A surface that mixes hydrophobic side chains with acids, bases and exposed backbone poses a chemical problem: a binder must cover the greasy parts while compensating the polar groups for the water they lose. Such a surface was the site here, on TsaE, a tRNA threonylcarbamoyladenosine biosynthesis protein from Candidatus Campbellbacteria. All structures and effects on binding were a model's predictions, and none was measured.

Target sequence: MKKMIKNLGEMEKFAISVASKINRDKATAKAVILSLYGDLGSGKTTFTKSFISAFGVKQTVTSPTFVIEKIYKLPNNKINQNKNFKYIIHIDAYRLNNGEEMKDLGWEQIYNDPQNIILVEWPKKIFEILPKNAKKIKFKFIDEKKREVIY

Starting binder, a helical design of 78 residues: MSEEALEMARIYQSLQAKIHRARKRGKLKELKRTLKDVKKAYKKIKKAGKKYPDDDSLSFMLDMLEKIIKKLKRLIAQ

Folding the sequences together gives this model.
Amino acid sequence: MKKMIKNLGEMEKFAISVASKINRDKATAKAVILSLYGDLGSGKTTFTKSFISAFGVKQTVTSPTFVIEKIYKLPNNKINQNKNFKYIIHIDAYRLNNGEEMKDLGWEQIYNDPQNIILVEWPKKIFEILPKNAKKIKFKFIDEKKREVIY
Amino acid sequence: MSEEALEMARIYQSLQAKIHRARKRGKLKELKRTLKDVKKAYKKIKKAGKKYPDDDSLSFMLDMLEKIIKKLKRLIAQ
């Protein structure tokens, strides 16, 4: 599916719609994975902030370039209670060379836990360990206001 | 993230490769050694978690290590 995002507010609405769908989807045996494709400036950071905020997280959200994982504990509220999600784990795979390096960093432990939602930036770096059912979102820069998302 | 939470994250992360190899190989001596190391790290991280009860990374590491300890104990008992 392809969608033109005309401004920051439309990116925010898109992120909220993705979060809402995850909350409606059937529970799974493994973590929910979002693979975020796109270059710097493509809208990934705005999406990530809005997505995490949709679960009630109030911390400042930044893209980690020096730490490969950032952990956000979801508050115990009505949005989060019935789905049993406890953590969003934001992984920046930019510095990784392959999926075996991510396994050495504990991938199988976090992936095999259905309480986790995992956001992966630079997913091509670890493509071989990502499941086929990972939710894929491609972000494309159009101009200073507009982005395109393919999902 | 505090400096202490960052140090705990380094300890946690350094164990992940050992845990992965021990679970994959399944050798009893390696599993027991890994369990000992994980329990030692858990005690350290738990003390840091008491100092910083609202730190999401410390909470996460404790939750994951509790699950890892249970899994290692089951593998040893087989």

The binder's first helix lay along target residues E100 to G106, and its third met the strands bearing I71, K73 and Y87. Each mutant was compared with the parent sequence, meaning the best design up to that point.

The first mutant combined Q13->I and H20->N. Binder Q13 had hydrogen-bonded to the backbone of target L105, while H20 bonded to E100 and lay against K103. Placed in the parent sequence, the pair shifted predicted binding unfavorably. N20 bonded to target E100 and D104, but I13 only grazed D104 and L105. Isoleucine has no side-chain donor, a plausible cost, though neither edit was tested alone.

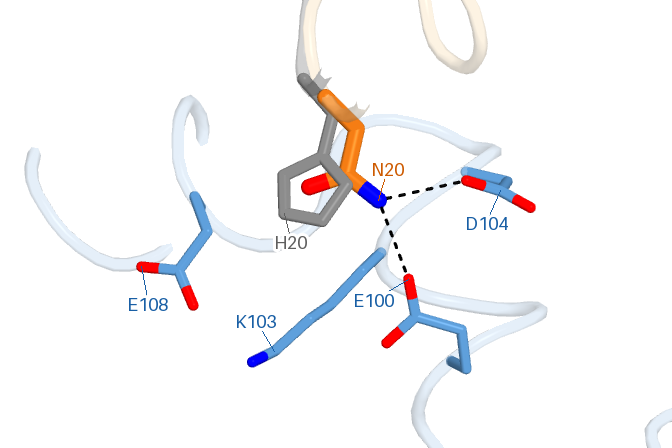
H20->N beside target E100, K103 and D104, with the old side chain gray, the new one orange and target residues blue. Here and below, any dashes link polar atoms that lie close in one sampled model; a bond that most other predictions lack is treated as absent in the text.

A17->K replaced an alanine that touched target D104 and shared a backbone hydrogen bond with it. Following this edit, the complex showed improved predicted binding, and K17 was carried forward. The contacts stayed the same, so they did not explain the gain. A positive charge near the acidic D104 may have helped.

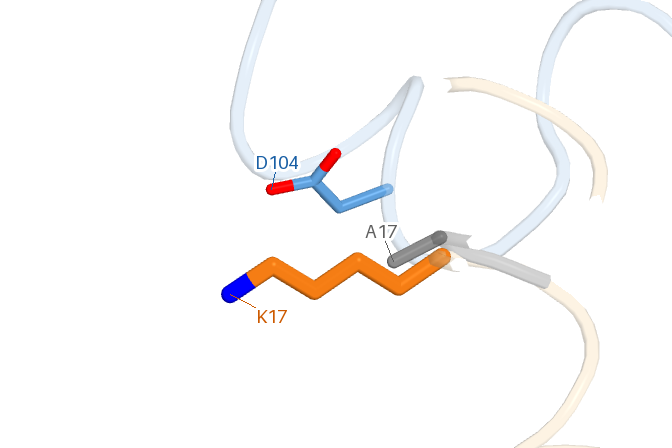
A17->K beside target D104.

D56->N and K67->A came together in the third helix. Binder D56 had bonded to the backbone of target K73, and K67 formed a salt bridge with D113. The pair produced a loss in predicted binding. N56 touched target V61 and K73 without the hydrogen bond, and A67 had no lasting contact. Either lost polar interaction could have been responsible.

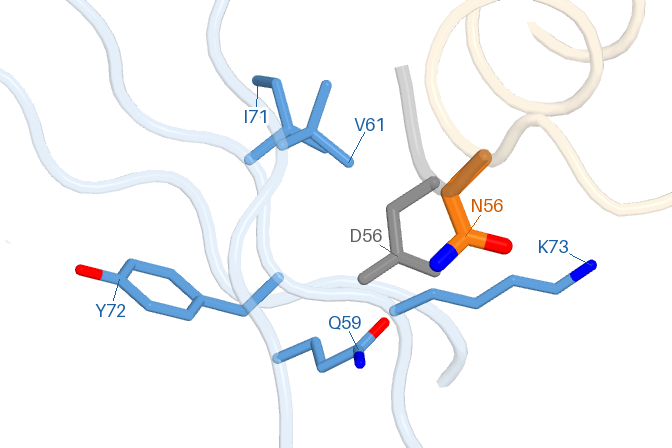
D56->N near target V61, I71 and K73.

S57->D was paired with K67->Q, changing the serine bonded to target T65 and the lysine bridged to D113. Per the model, binding moved sharply downward. D57 turned to target K70 and the backbone of I71, while Q67 merely brushed Q109 and D113. Binder Q13 also lost its bond to target L105, suggesting a disturbance that reached the first helix.

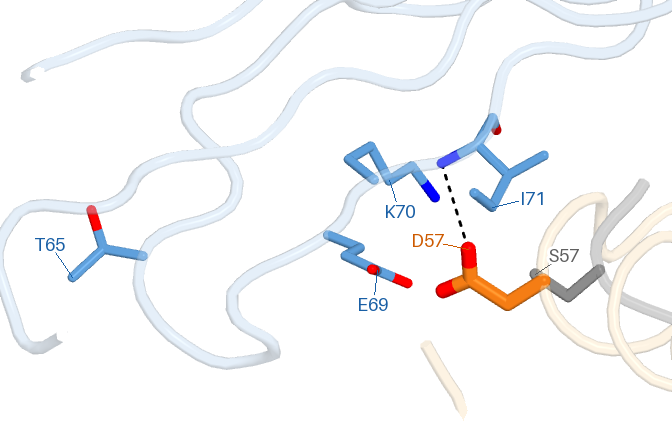
S57->D near target T65, K70 and I71.

F60->L altered the residue nestled among target F66, I71, Y87, I89 and I110. In terms of predicted binding, it made the binder far inferior to the parent sequence. The model could not place this mutant reliably, so its contacts were unknown. Leucine is hydrophobic too, but presumably lacked the size and flat face needed to fill this pocket.

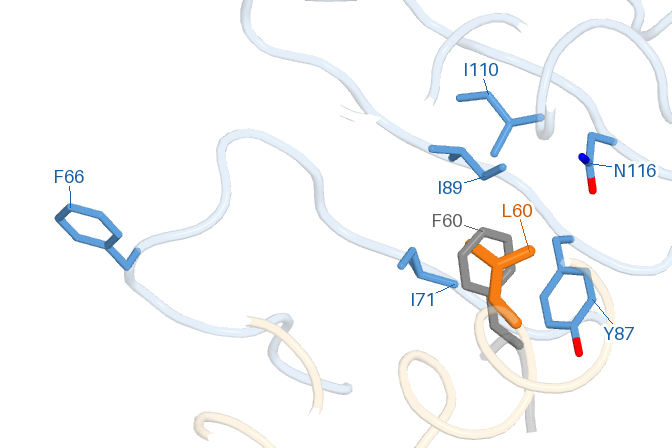
F60->L among target F66, I71, Y87, I89 and I110.

S57->D was then made alone, again replacing the hydroxyl bonded to target T65. After this edit, the predicted affinity was lower. D57 rested against target F66, and binder M64 lost touch with Q109. A carboxylate probably substituted poorly for a small hydrogen-bond donor here. The drop was milder than with K67->Q included, suggesting that both edits had cost something.

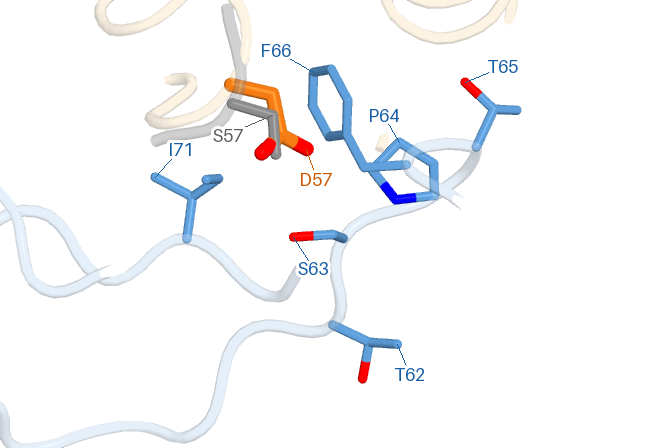
S57->D near target T65 and F66.

K67->S, also alone, changed the partner of target D113. It shifted modelled binding unfavorably. S67 made no persistent contact, and binder F60 lost touch with target F66. Serine is short and neutral, so the missing salt bridge was the likely cause, consistent with the alanine and glutamine mutants.

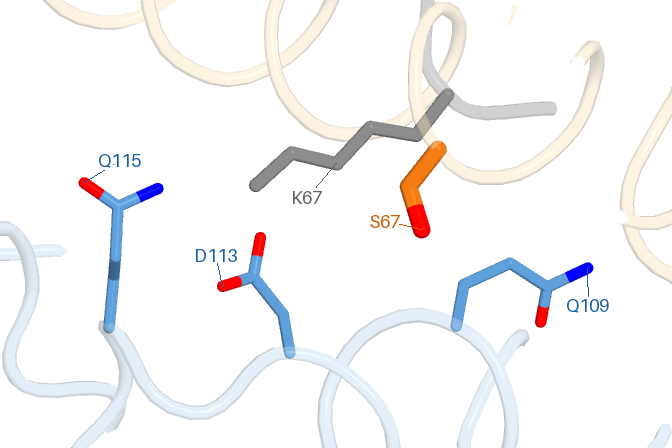
K67->S near target Q109, D113 and Q115.

H20->F exchanged the ring that bonded to target E100 and leaned on K103 for a nonpolar one. The complex showed impaired predicted binding. F20 lay against target K103 and E108, but the hydrogen bond vanished, as did a salt bridge from binder K24 to E100. This charged patch apparently needed a polar partner.

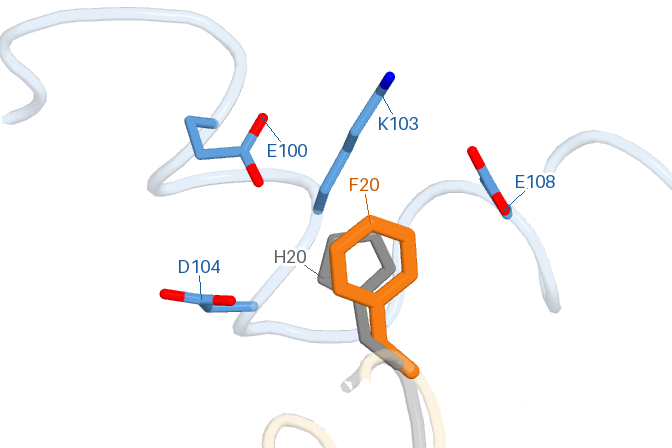
H20->F near target E100, K103 and E108.

D63->G removed a side chain that formed a salt bridge with target K86 and a hydrogen bond with Y87. It produced a large loss in computed binding. G63 held no regular contact, and binder S59 lost its backbone bond to target Y87. Besides abandoning these partners, glycine may have loosened the helix.

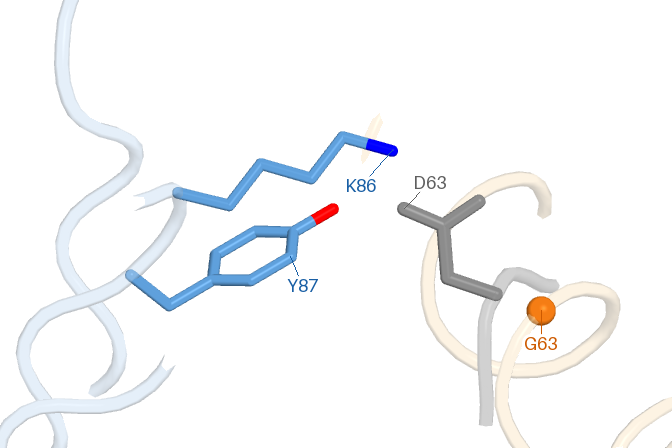
D63->G beside target K86 and Y87.

K17->N revisited the lysine lying against target D104. Per the model, binding fell steeply. N17 kept the backbone bond and added another hydrogen bond to D104, but binder R21 lost its salt bridge to that residue. Since neutral alanine had also trailed lysine, positive charge seemed more useful here than an extra hydrogen bond.

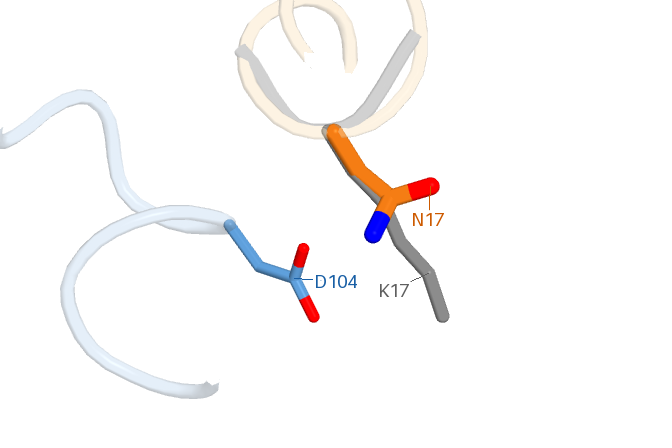
K17->N beside target D104.

M1->P changed the binder's first residue, which had touched target T65. It presumably made the binder superior to the parent sequence, and P1 was kept. The proline sat against target P64 instead. A compact, rigid ring may have suited this loop better than flexible methionine, although the contacts offered little explanation.

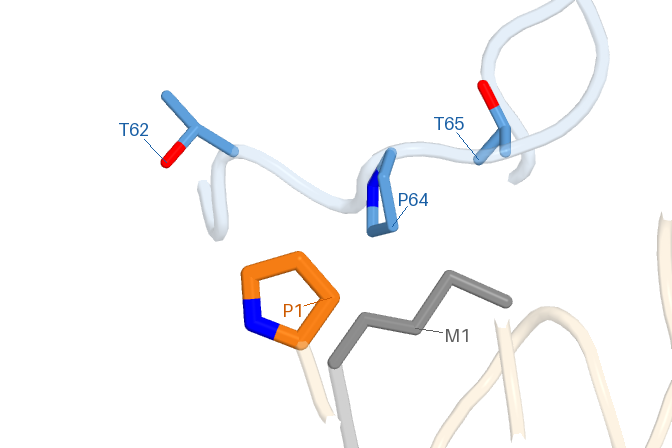
M1->P near target T62, P64 and T65.

D56->L and D63->N replaced the aspartate bonded to the backbone of target K73 and the one engaging K86 and Y87. Afterward, the predicted affinity was much lower. L56 touched target Q59, N63 made only glancing contacts, and binder S59 and F60 both lost backbone bonds to target Y87. New hydrogen bonds elsewhere evidently did not compensate. The result echoed D63->G, but the blame could not be divided.

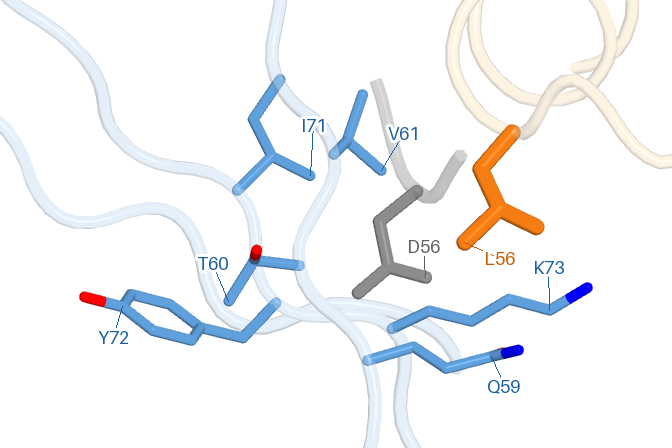
D56->L near target Q59, I71 and K73.

A9->I enlarged a first-helix residue resting on target F66. Predicted binding shifted unfavorably. I9 made no stable contact, binder Y12 left target F66, and Q13 lost its hold on L105. The branched side chain was probably too bulky to let the helix settle.

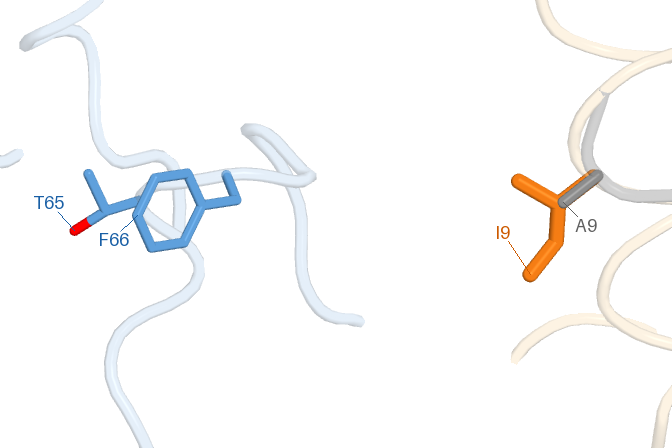
A9->I near target T65 and F66.

D56->W put a large aromatic ring in place of the aspartate bonded to the backbone of target K73. The complex showed impaired binding in the model. W56 spread across target V61, T62, S63, I71 and K73, yet that bond was gone, along with binder S59's bond to Y87. Asparagine and leucine had also lost the K73 bond, suggesting that it mattered more than added surface.

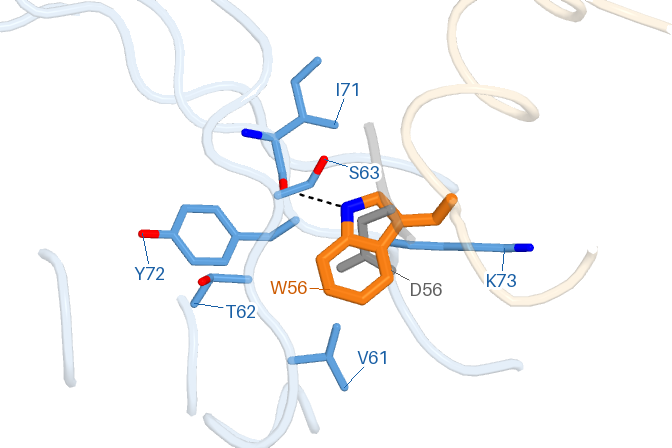
D56->W near target V61, T62, S63, I71 and K73.

S59->D and M61->P were combined. Binder S59 had bonded through its backbone to target Y87, and M61 touched F66. The pair produced a loss in predicted binding. D59 kept its bond and gained a salt bridge to target K73, but binder residues 9, 12 and 61 all lost contact with F66. Proline may have distorted the helix, though its effect was not isolated.

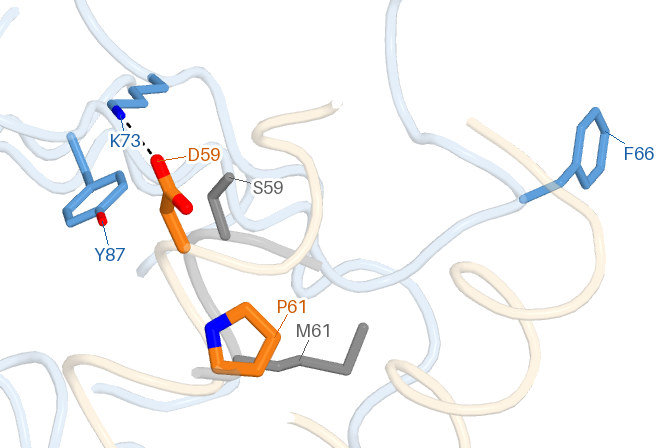
S59->D and M61->P near target F66, K73 and Y87.

H20->R came with K29->P. Binder H20 had engaged target E100 and K103, whereas K29, in the second helix, had no sustained target contact. Per the model, binding moved upward, and both edits were retained. R20 formed salt bridges with target E100 and D104 despite the nearby positive K103. Binder R23 gained a bond to target Q109, K24 lost its bridge to E100, and P29 stayed off the interface. Arginine's charge offered a plausible reason, but a contribution from proline could not be excluded.

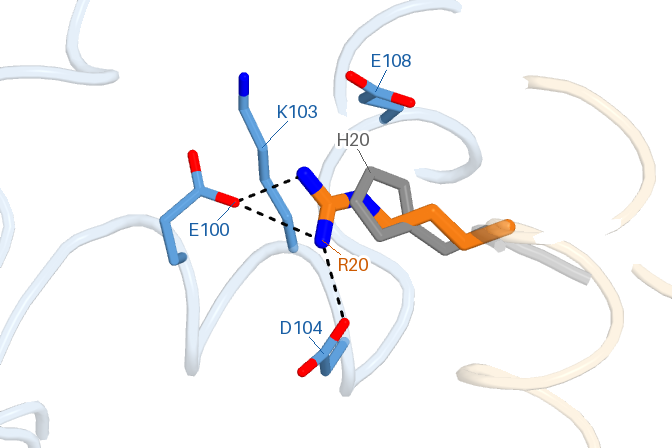
H20->R near target E100, K103 and D104.

That mutant was the best overall. It carried M1->P, A17->K, H20->R and K29->P, and was predicted to bind far better than the start, with a confidently modelled interface.

Final sequence: PSEEALEMARIYQSLQKKIRRARKRGKLPELKRTLKDVKKAYKKIKKAGKKYPDDDSLSFMLDMLEKIIKKLKRLIAQ

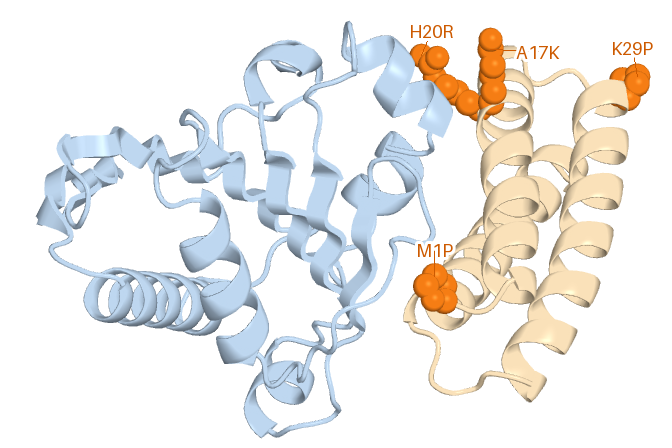
The final complex, with the target pale blue, the binder pale orange and side chains differing from the start as orange spheres.

The predictions favored an aromatic anchor flanked by matched charges. In the binder's third helix, that meant F60 in the target's hydrophobic pocket, D63 facing K86 and Y87, K67 facing D113, D56 at the backbone of K73, and a small hydroxyl at 57 for T65. In the first helix, they favored a small residue at 9 beside target F66, positive side chains at 17 and 20 near D104 and E100, and proline at 1. More tentatively, they supported keeping Q13 for the backbone of target L105. They argued against shrinking the anchor, neutralizing the charged partners, trading polar bonds for hydrophobic bulk, and placing glycine or, probably, proline within the third helix.